# Editing a nanobody against an anti-sigma factor antagonist

The target is an anti-sigma factor antagonist from Steroidobacteraceae, or possibly one domain of it: MEPKDYTMDLDQKLSMGELRVDGEMTIYRANEVAQTLFASVRAHAGDVKLDLSEVSEFDTAGLQLVLMARRIVEANGHRLDLVRPSQCVAEVLDLCNVALTTDPTQAAA

The binder starts as this nanobody: QVQLVESGGGLVQAGGSLRLSCAASGFTLGGDFMYWYRQAPGKEREWVAAILFRGGFTEYADSVKGRFTISRDNAKNTVYLQMNSLKPEDTAVYYCYVFLDGEYWGQGTQVTVSA

This is the structural model for those sequences.
């Protein structure tokens, strides 16, 4: 059984709250990504940076996964920031007005 | 037009149970999460449970795990929240919520748990 997605960050990055999802974040992978992504964010005790630079396909189901991950982290009193969105991710985030960070001082930039 | 309508709230004794419903119209749930949130008097709205409509994946806030169960009926475009072992701390207005092209909230249903 794989402890982490092969495309996820090394143990050191995980200990610093940085996670990466590679490949498709689409309706076809939604349940698979949900299982690995949400387990990873629950394992962190603090703020999370979610690296989306290697996401090759992203649809509204992908957006739902990102938003749910953010809800999980926020329920623990912390913040999930989206970092380095690939072009396909950035387009969907922009169309739906989803902020990269929820910190008002950072979101205003 | 997107509408979310909650029902099933009420007054119940501690230890009791309630089942909330959220009927969605104006869209068909697919690769979306539908959420339950709640807001107690004087507190911020907090996430309670979520279900990924396709495939039925569920998540819960720690405060309700083991007591609350979210479920769905795809044919009715409806999500349920079964609340068991209710505590006075569960007293709140319960909202269903979905993010589609923006945020959509129901009007809420009051749950009051008496000691």
């Amino acid at each position: 059984m794989e402890p982490k997605d092969y495309t996820m960050d090394l143990d050191q990055k995980l200990s610093m709250g940085e996670l990466r999802v590679d490949g498709e974040m689409t309706i076809y992978r939604a349940n698979e990504v949900a299982q690995t992504l949400f387990a990873s964010v629950r394992a962190h005790a603090g703020d999370v940076k979610l690296d989306l630079s290697e996401v090759s396909e992203f649809d509204t189901a992908g957006l739902q996964l990102v938003l749910m991950a953010r809800r999980i982290v926020e329920a623990n009193g912390h913040r999930l920031d989206l970092v380095r969105p690939s072009q396909c991710v950035a387009e969907v985030l922009d169309l739906c007005n989803v902020a990269l960070t929820t910190d008002p001082t950072q979101a205003a930039a | 037009q997107v509408q979310l309508v909650e029902s099933g709230g009420g007054l119940v004794q501690a230890g009791g149970s309630l089942r909330l419903s959220c009927a969605a119209s104006g869209f068909t749930l697919g690769g979306d999460f539908m959420y339950w949130y709640r807001q107690a008097p004087g507190k911020e709205r907090e996430w309670v449970a979520a279900i990924l409509f396709r495939g039925g994946f569920t998540e819960y806030a720690d405060s309700v795990k083991g007591r609350f169960t979210i479920s769905r009926d795809n044919a009715k475009n409806t999500v349920y929240l079964q609340m068991n072992s209710l505590k006075p701390e569960d007293t709140a207005v319960y909202y269903c919520y979905v993010f589609l092209d923006g945020e959509y909230w129901g009007q809420g249903t009051q749950v009051t748990v008496s000691a």

The site is mostly helical. The target offers a hydrophobic surface that includes Phe38, Leu65, Leu67, Met68 and Ile72, along with polar Asn31 and Gln64 and positively charged Arg42 and Arg71. The nanobody meets it with its three binding loops, CDR1 to CDR3, and part of its framework. Numbering runs sequentially along each chain and follows no antibody scheme.

All structures here are computed, and every effect on binding is a prediction drawn from the modelled interface, with nothing measured. Each step makes one edit to the incumbent, the best design so far.

## Alanine 50 to glutamate

Ala50 in CDR2 rests against the target's Met68. What happens when its methyl group becomes a longer, charged side chain?

The edit is predicted to be deleterious, so the starting design remains the incumbent. The nanobody adopts a different pose, in which Glu50 touches and hydrogen bonds to the target's Thr60. The original spot beside Met68 probably cannot accommodate the added size and charge.

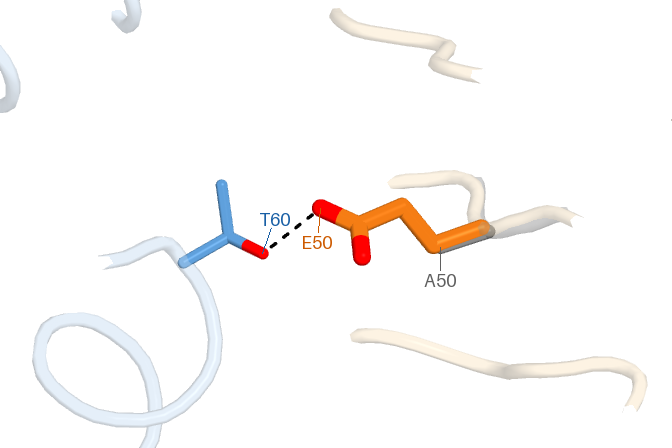
Alanine 50 to glutamate, with the old binder laid onto the new pose, shows the old side chain in gray, the new one in orange and the target's Thr60 in blue. Dashes in these pictures mark polar contacts in a single prediction; the text follows the consensus of the predictions, so the two can differ.

## Aspartate 32 to glutamate

Asp32 in CDR1 only grazes the target's Gln64. Does one more methylene matter if the charge stays the same?

It is predicted to be beneficial, and Glu32 joins the incumbent. The new side chain lies against Gln64, which suggests that the extra reach closes a small gap.

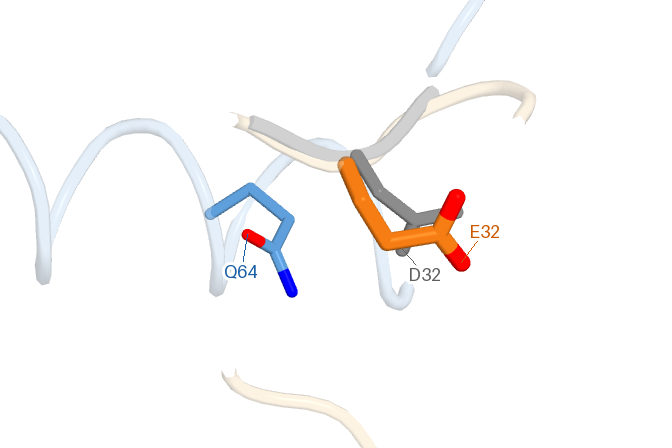
Aspartate 32 to glutamate is shown beside the target's Gln64.

## Leucine 52 to tryptophan

Leu52 in CDR2 contacts the target's Ala30. How does a much larger hydrophobic residue fare there?

Tryptophan is predicted to be deleterious, and leucine stays. Trp52 keeps the Ala30 contact and reaches the target's Leu65, while the binder's Glu59 gains contact with the target's Met68. These added contacts do not explain the result, though the bulky ring may fit awkwardly.

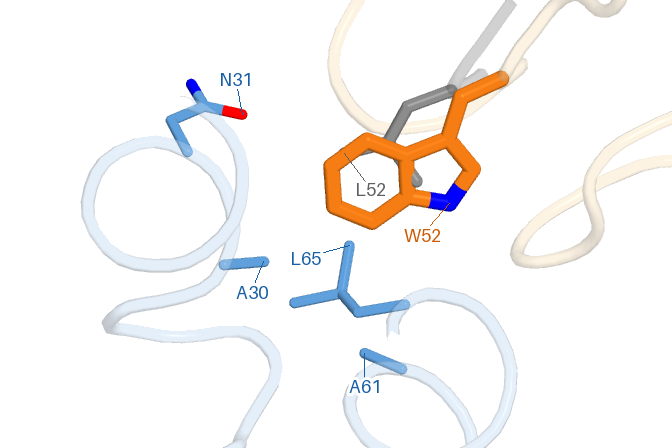
Leucine 52 to tryptophan appears with the target's Ala30, Asn31, Ala61 and Leu65.

## Tyrosine 35 to tryptophan

Tyr35 in CDR1 lies against the target's Met68 and Arg71 and hydrogen bonds to the backbone of Met68. What does a different aromatic ring do?

This edit is predicted to be strongly deleterious and is dropped. Trp35 touches both residues but lacks the hydrogen bond. The binder's Glu59 also shifts from the target's Phe38 to Met68, and the binder's Phe99 loses the target's Val98. The missing hydroxyl and the wider ring probably both contribute.

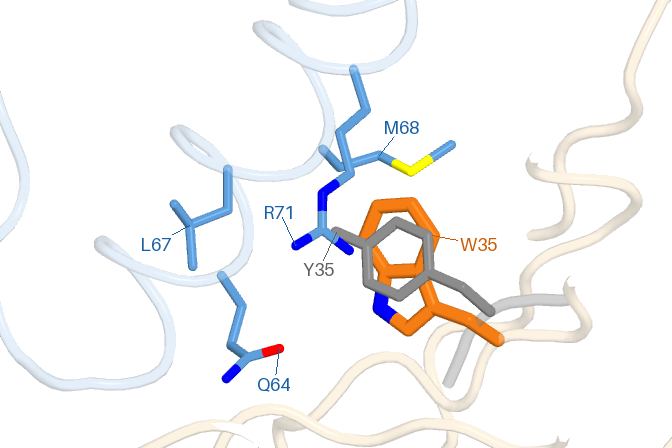
Tyrosine 35 to tryptophan is drawn with the target's Gln64, Leu67, Met68 and Arg71.

## Phenylalanine 99 to methionine

Phe99 in CDR3 sits among the target's Leu63, Leu67, Cys96 and Val98, and its backbone hydrogen bonds to the target's Gln64. How does a flexible hydrophobic chain compare?

Methionine is predicted to be strongly deleterious, leaving the incumbent unchanged. The nanobody can no longer be placed with confidence, so there are no new contacts to interpret. Hydrophobicity alone seems insufficient, and the ring's flat, rigid shape may matter.

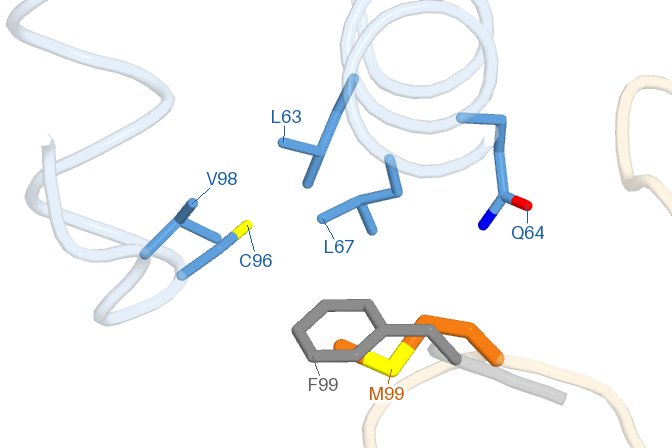
Phenylalanine 99 to methionine is shown with the target's Leu63, Gln64, Leu67, Cys96 and Val98.

## Phenylalanine 33 to tyrosine

Phe33 in CDR1 contacts the target's Phe38, Gln64, Leu65 and Met68, and its backbone hydrogen bonds to Gln64. What follows from adding a hydroxyl to the ring?

The addition is predicted to be strongly deleterious, and Phe33 is retained. No reliable pose emerges. A plausible reason is that the hydroxyl would enter a snug, largely nonpolar space, giving up water without finding a new partner.

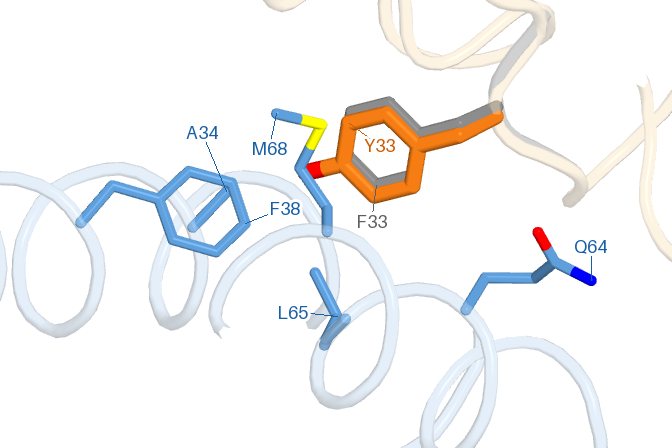
Phenylalanine 33 to tyrosine, with the variant laid onto the earlier pose, appears among the target's Ala34, Phe38, Gln64, Leu65 and Met68.

## Phenylalanine 57 to isoleucine

Phe57 in CDR2 covers the target's Ala34, Gln35 and Phe38. What if a smaller, branched side chain takes its place?

Isoleucine is predicted to be beneficial and is carried forward. Ile57 touches the target's Asn31 instead, and the binder's Phe99 loses contact with the target's Leu63. The contacts offer no clear explanation, although less bulk may let the loop settle more comfortably.

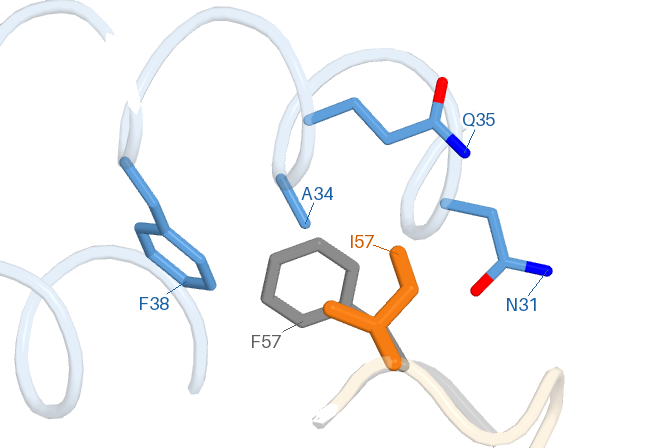
Phenylalanine 57 to isoleucine is drawn beside the target's Asn31, Ala34, Gln35 and Phe38.

## Glycine 55 to leucine

Gly55 in CDR2 makes only glancing contact with the target's Asn31. How does the loop respond to gaining a side chain here?

The incumbent changes again, because this edit is predicted to be beneficial. Leu55 rests on the target's Ala30, probably covering nonpolar surface that glycine cannot reach.

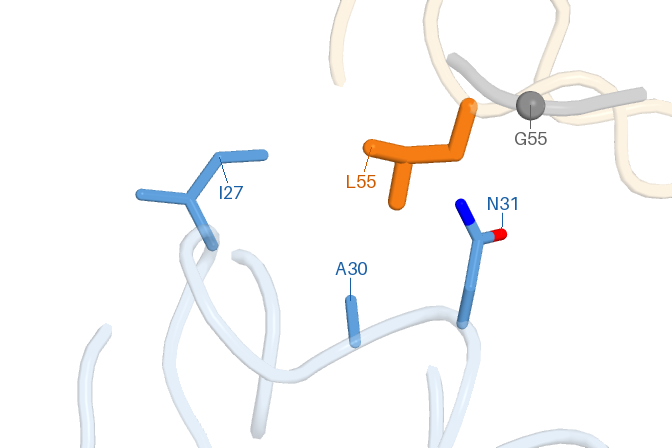
Glycine 55 to leucine is shown near the target's Ile27, Ala30 and Asn31.

## Phenylalanine 99 to tyrosine

The binder's Phe99 now contacts the target's Leu67, Cys96 and Val98 and retains its backbone bond to Gln64. What does a hydroxyl do on this ring?

Here it is predicted to be beneficial, and Tyr99 is kept. The Gln64 bond and the Leu67 and Val98 contacts persist, while the hydroxyl hydrogen bonds to the target's backbone at Cys96 and Asn97. The backbone of the binder's Asp101 also gains a bond to Asn97. The likely advantage is that the polar tip finds partners while the ring stays packed.

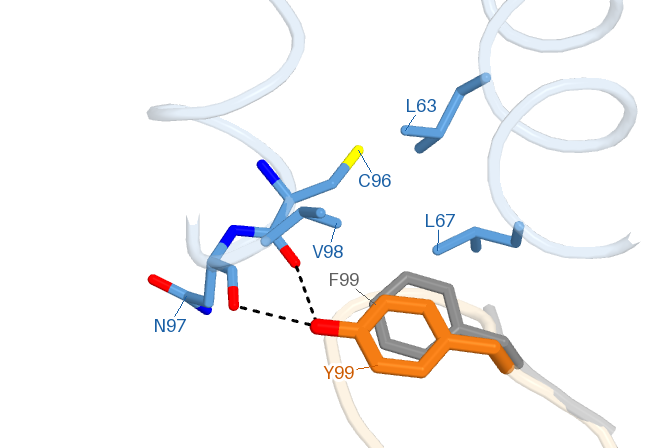
Phenylalanine 99 to tyrosine appears with the target's Leu63, Leu67, Cys96, Asn97 and Val98.

## Isoleucine 57 to phenylalanine

In the current incumbent, Ile57 only brushes the target's Asn31, Ala34, Phe38 and Leu65. With two other positions changed since its removal, how does the original ring compare?

Restoring it is predicted to be deleterious, so Ile57 stays. Phe57 does settle against Ala34 and Phe38, and again the contacts fail to explain the outcome. Both comparisons favor isoleucine, even though it touches the target more lightly.

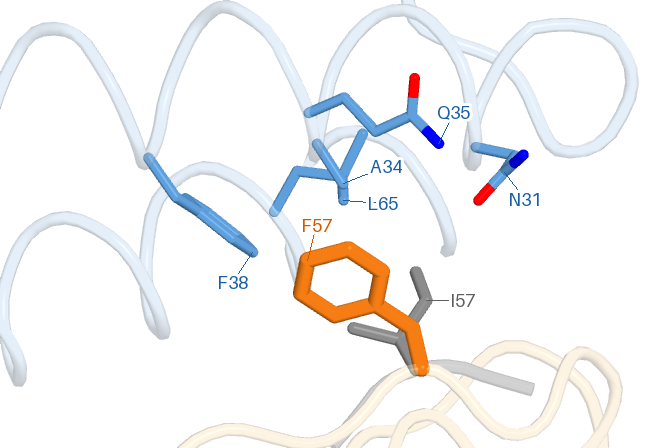
Isoleucine 57 to phenylalanine is drawn with the target's Asn31, Ala34, Gln35, Phe38 and Leu65.

## Tyrosine 35 to isoleucine

The binder's Tyr35 still contacts the target's Met68 and Arg71 and bonds to the Met68 backbone. What happens with a compact aliphatic residue here?

The swap is predicted to be strongly deleterious and is discarded. The nanobody's placement becomes uncertain. Together with the tryptophan result, this suggests that the position depends on a ring that carries a hydroxyl to the target's backbone.

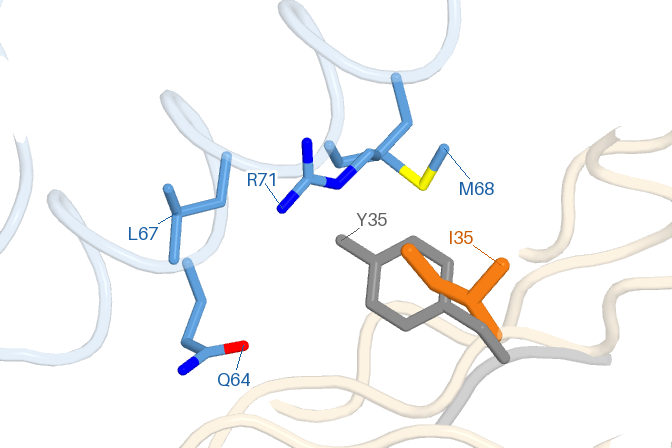
Tyrosine 35 to isoleucine, with the variant laid onto the earlier pose, is shown by the target's Gln64, Leu67, Met68 and Arg71.

## Glycine 31 to alanine

Gly31 in CDR1 scarcely reaches the target's Gln64. Does a methyl group make a difference?

The edit is predicted to be neutral, and the incumbent keeps glycine. Ala31 meets the target's Ala61. The binder's Phe33 gains the target's Leu65 and its Ile57 gains the target's Asn31 and Ala34, but its Leu55 leaves the target's Ala30. These shifts may roughly cancel.

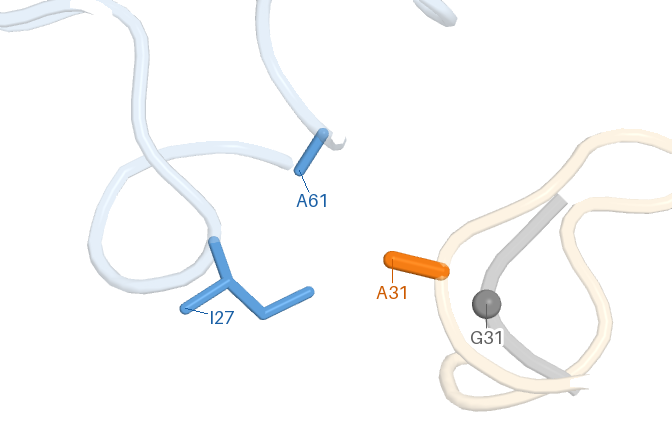
Glycine 31 to alanine appears near the target's Ile27 and Ala61.

## Glutamate 59 to aspartate

Glu59 in CDR2 forms a salt bridge with the target's Arg42 and lies along the target's Phe38 and Met68. What comes of shortening it by one methylene?

Aspartate is predicted to be strongly deleterious, so Glu59 remains. Asp59 preserves the salt bridge and the Met68 contact but loses Phe38. Glutamate's length probably lets it pair its charge and cover that aromatic surface at once.

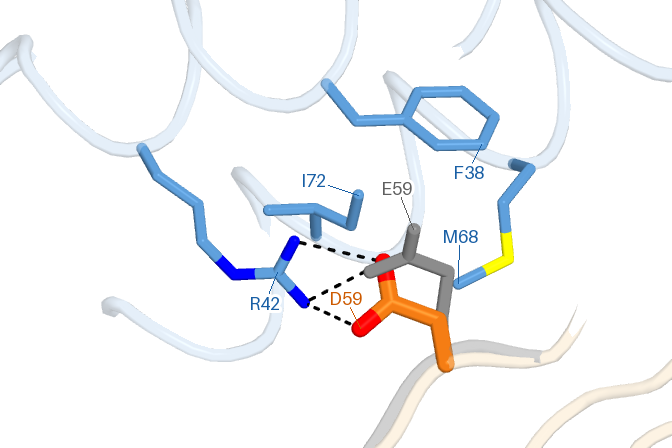
Glutamate 59 to aspartate is shown with the target's Phe38, Arg42, Met68 and Ile72.

## Tyrosine 99 to asparagine

The binder's Tyr99 touches the target's Leu67 and Val98 and hydrogen bonds with its Gln64, Cys96 and Asn97. How does a short polar amide serve here?

Asparagine is predicted to be strongly deleterious and is not adopted. Asn99 keeps only the Leu67 contact and the backbone bond to Gln64. Elsewhere, the binder's Tyr35 and Asp101 lose their hydrogen bonds and its Leu55 leaves the target's Ala30, although its Ile57 and Glu59 gain the target's Asn31 and Ile72, respectively. Asparagine seems too short to reach the target loop around Asn97.

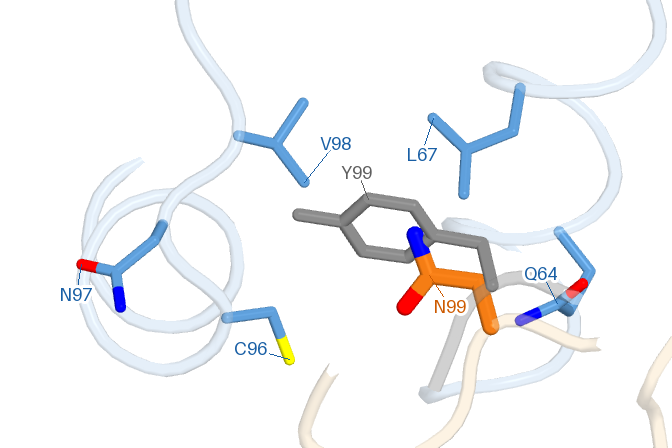
Tyrosine 99 to asparagine is drawn with the target's Gln64, Leu67, Cys96, Asn97 and Val98.

## Alanine 50 to tryptophan

The binder's Ala50 still sits against the target's Met68. What about a large side chain that carries no charge?

This step is predicted to be strongly deleterious, and alanine stays. The modelled complex has no dependable arrangement. Since glutamate also fares poorly here, limited room is the simplest inference.

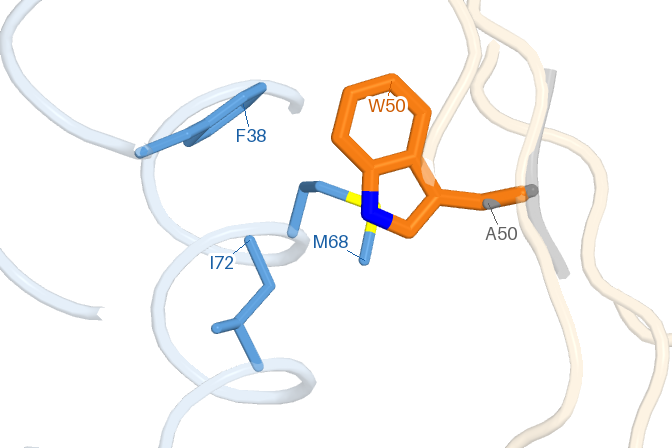
Alanine 50 to tryptophan, with the variant laid onto the earlier pose, appears beside the target's Phe38, Met68 and Ile72.

## Tyrosine 97 to tryptophan

Tyr97 in the binder's CDR3 hydrogen bonds to the target's Arg71. How does an indole ring fare next to that arginine?

The incumbent holds, as tryptophan is predicted to be strongly deleterious. Trp97 makes only faint contact with Arg71, and the hydrogen bond is gone. Tyrosine's hydroxyl can accept a bond from arginine whereas the indole NH is a donor, which may account for the loss.

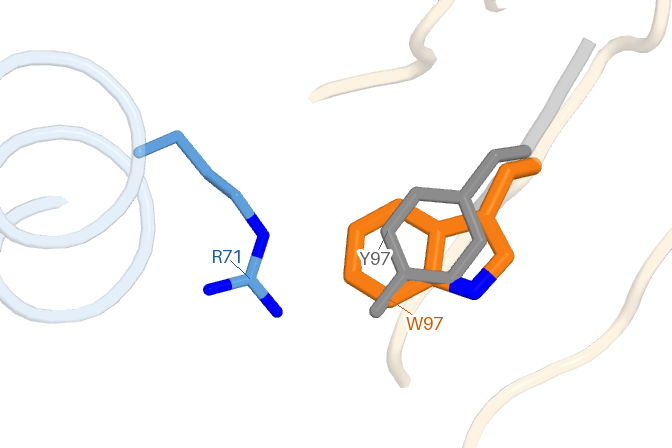
Tyrosine 97 to tryptophan is shown next to the target's Arg71.

## Tyrosine 99 to glutamine

The binder's Tyr99 spans the target's Leu67 and Val98 and bonds with its Gln64, Cys96 and Asn97. What does an amide longer than asparagine do?

Glutamine is predicted to be deleterious, and tyrosine is retained. Gln99 keeps Leu67 and the bonds to Gln64 and the Cys96 backbone, but misses Asn97 and Val98. Its reach probably recovers part of tyrosine's role, consistent with a milder penalty than asparagine's.

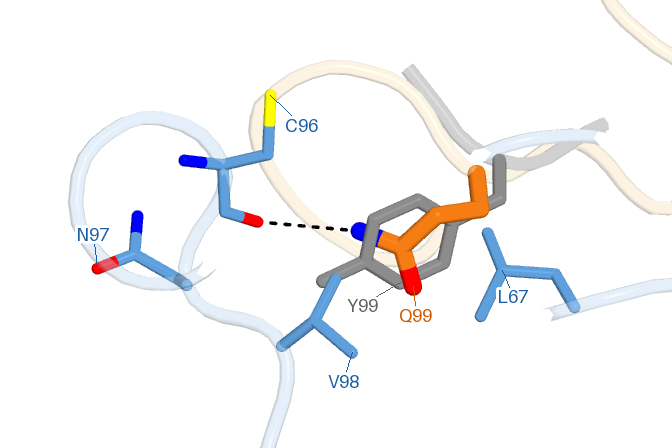
Tyrosine 99 to glutamine appears with the target's Leu67, Cys96, Asn97 and Val98.

## The resulting design

The best design carries aspartate 32 to glutamate, glycine 55 to leucine, phenylalanine 57 to isoleucine and phenylalanine 99 to tyrosine. Together they are predicted to be strongly beneficial relative to the start, and the interface is modelled with confidence.

Its sequence is: QVQLVESGGGLVQAGGSLRLSCAASGFTLGGEFMYWYRQAPGKEREWVAAILFRLGITEYADSVKGRFTISRDNAKNTVYLQMNSLKPEDTAVYYCYVYLDGEYWGQGTQVTVSA

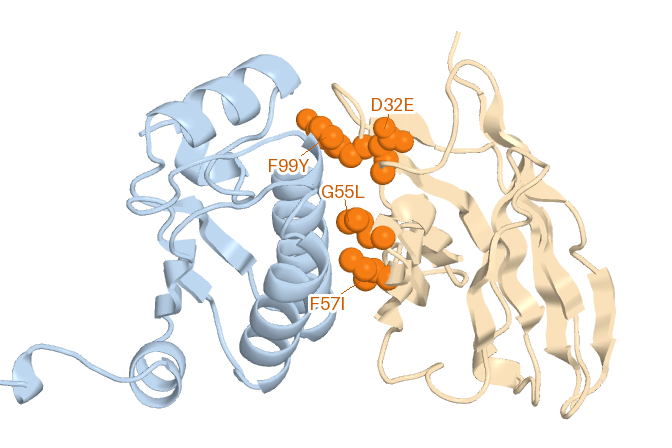
The whole final complex shows the target in pale blue and the binder in pale orange, with side chains that differ from the start as orange spheres.

## What this target wants from a binder

Around the target's Phe38 and Met68, the predictions favor a close fit from the binder: a nonpolar phenylalanine at 33, a small alanine at 50 and a glutamate at 59, long enough to pack while pairing with the target's Arg42. The framework's Trp47, Tyr60 and Asp62 also make contacts, but remain untested.

Tyrosine is favored where its hydroxyl has a partner. Binder position 35 reaches the target's Met68 backbone, 97 reaches its Arg71, and 99 reaches its backbone at Cys96 and Asn97. Elsewhere on the binder, the predictions prefer glutamate's reach at 32, a hydrophobic leucine at 55 and isoleucine over phenylalanine at 57.

They argue against tryptophan at binder positions 35, 50, 52 and 97, glutamate at 50, a hydroxyl on the ring at 33, a shorter acid at 59, and giving up the ring at 35 or 99.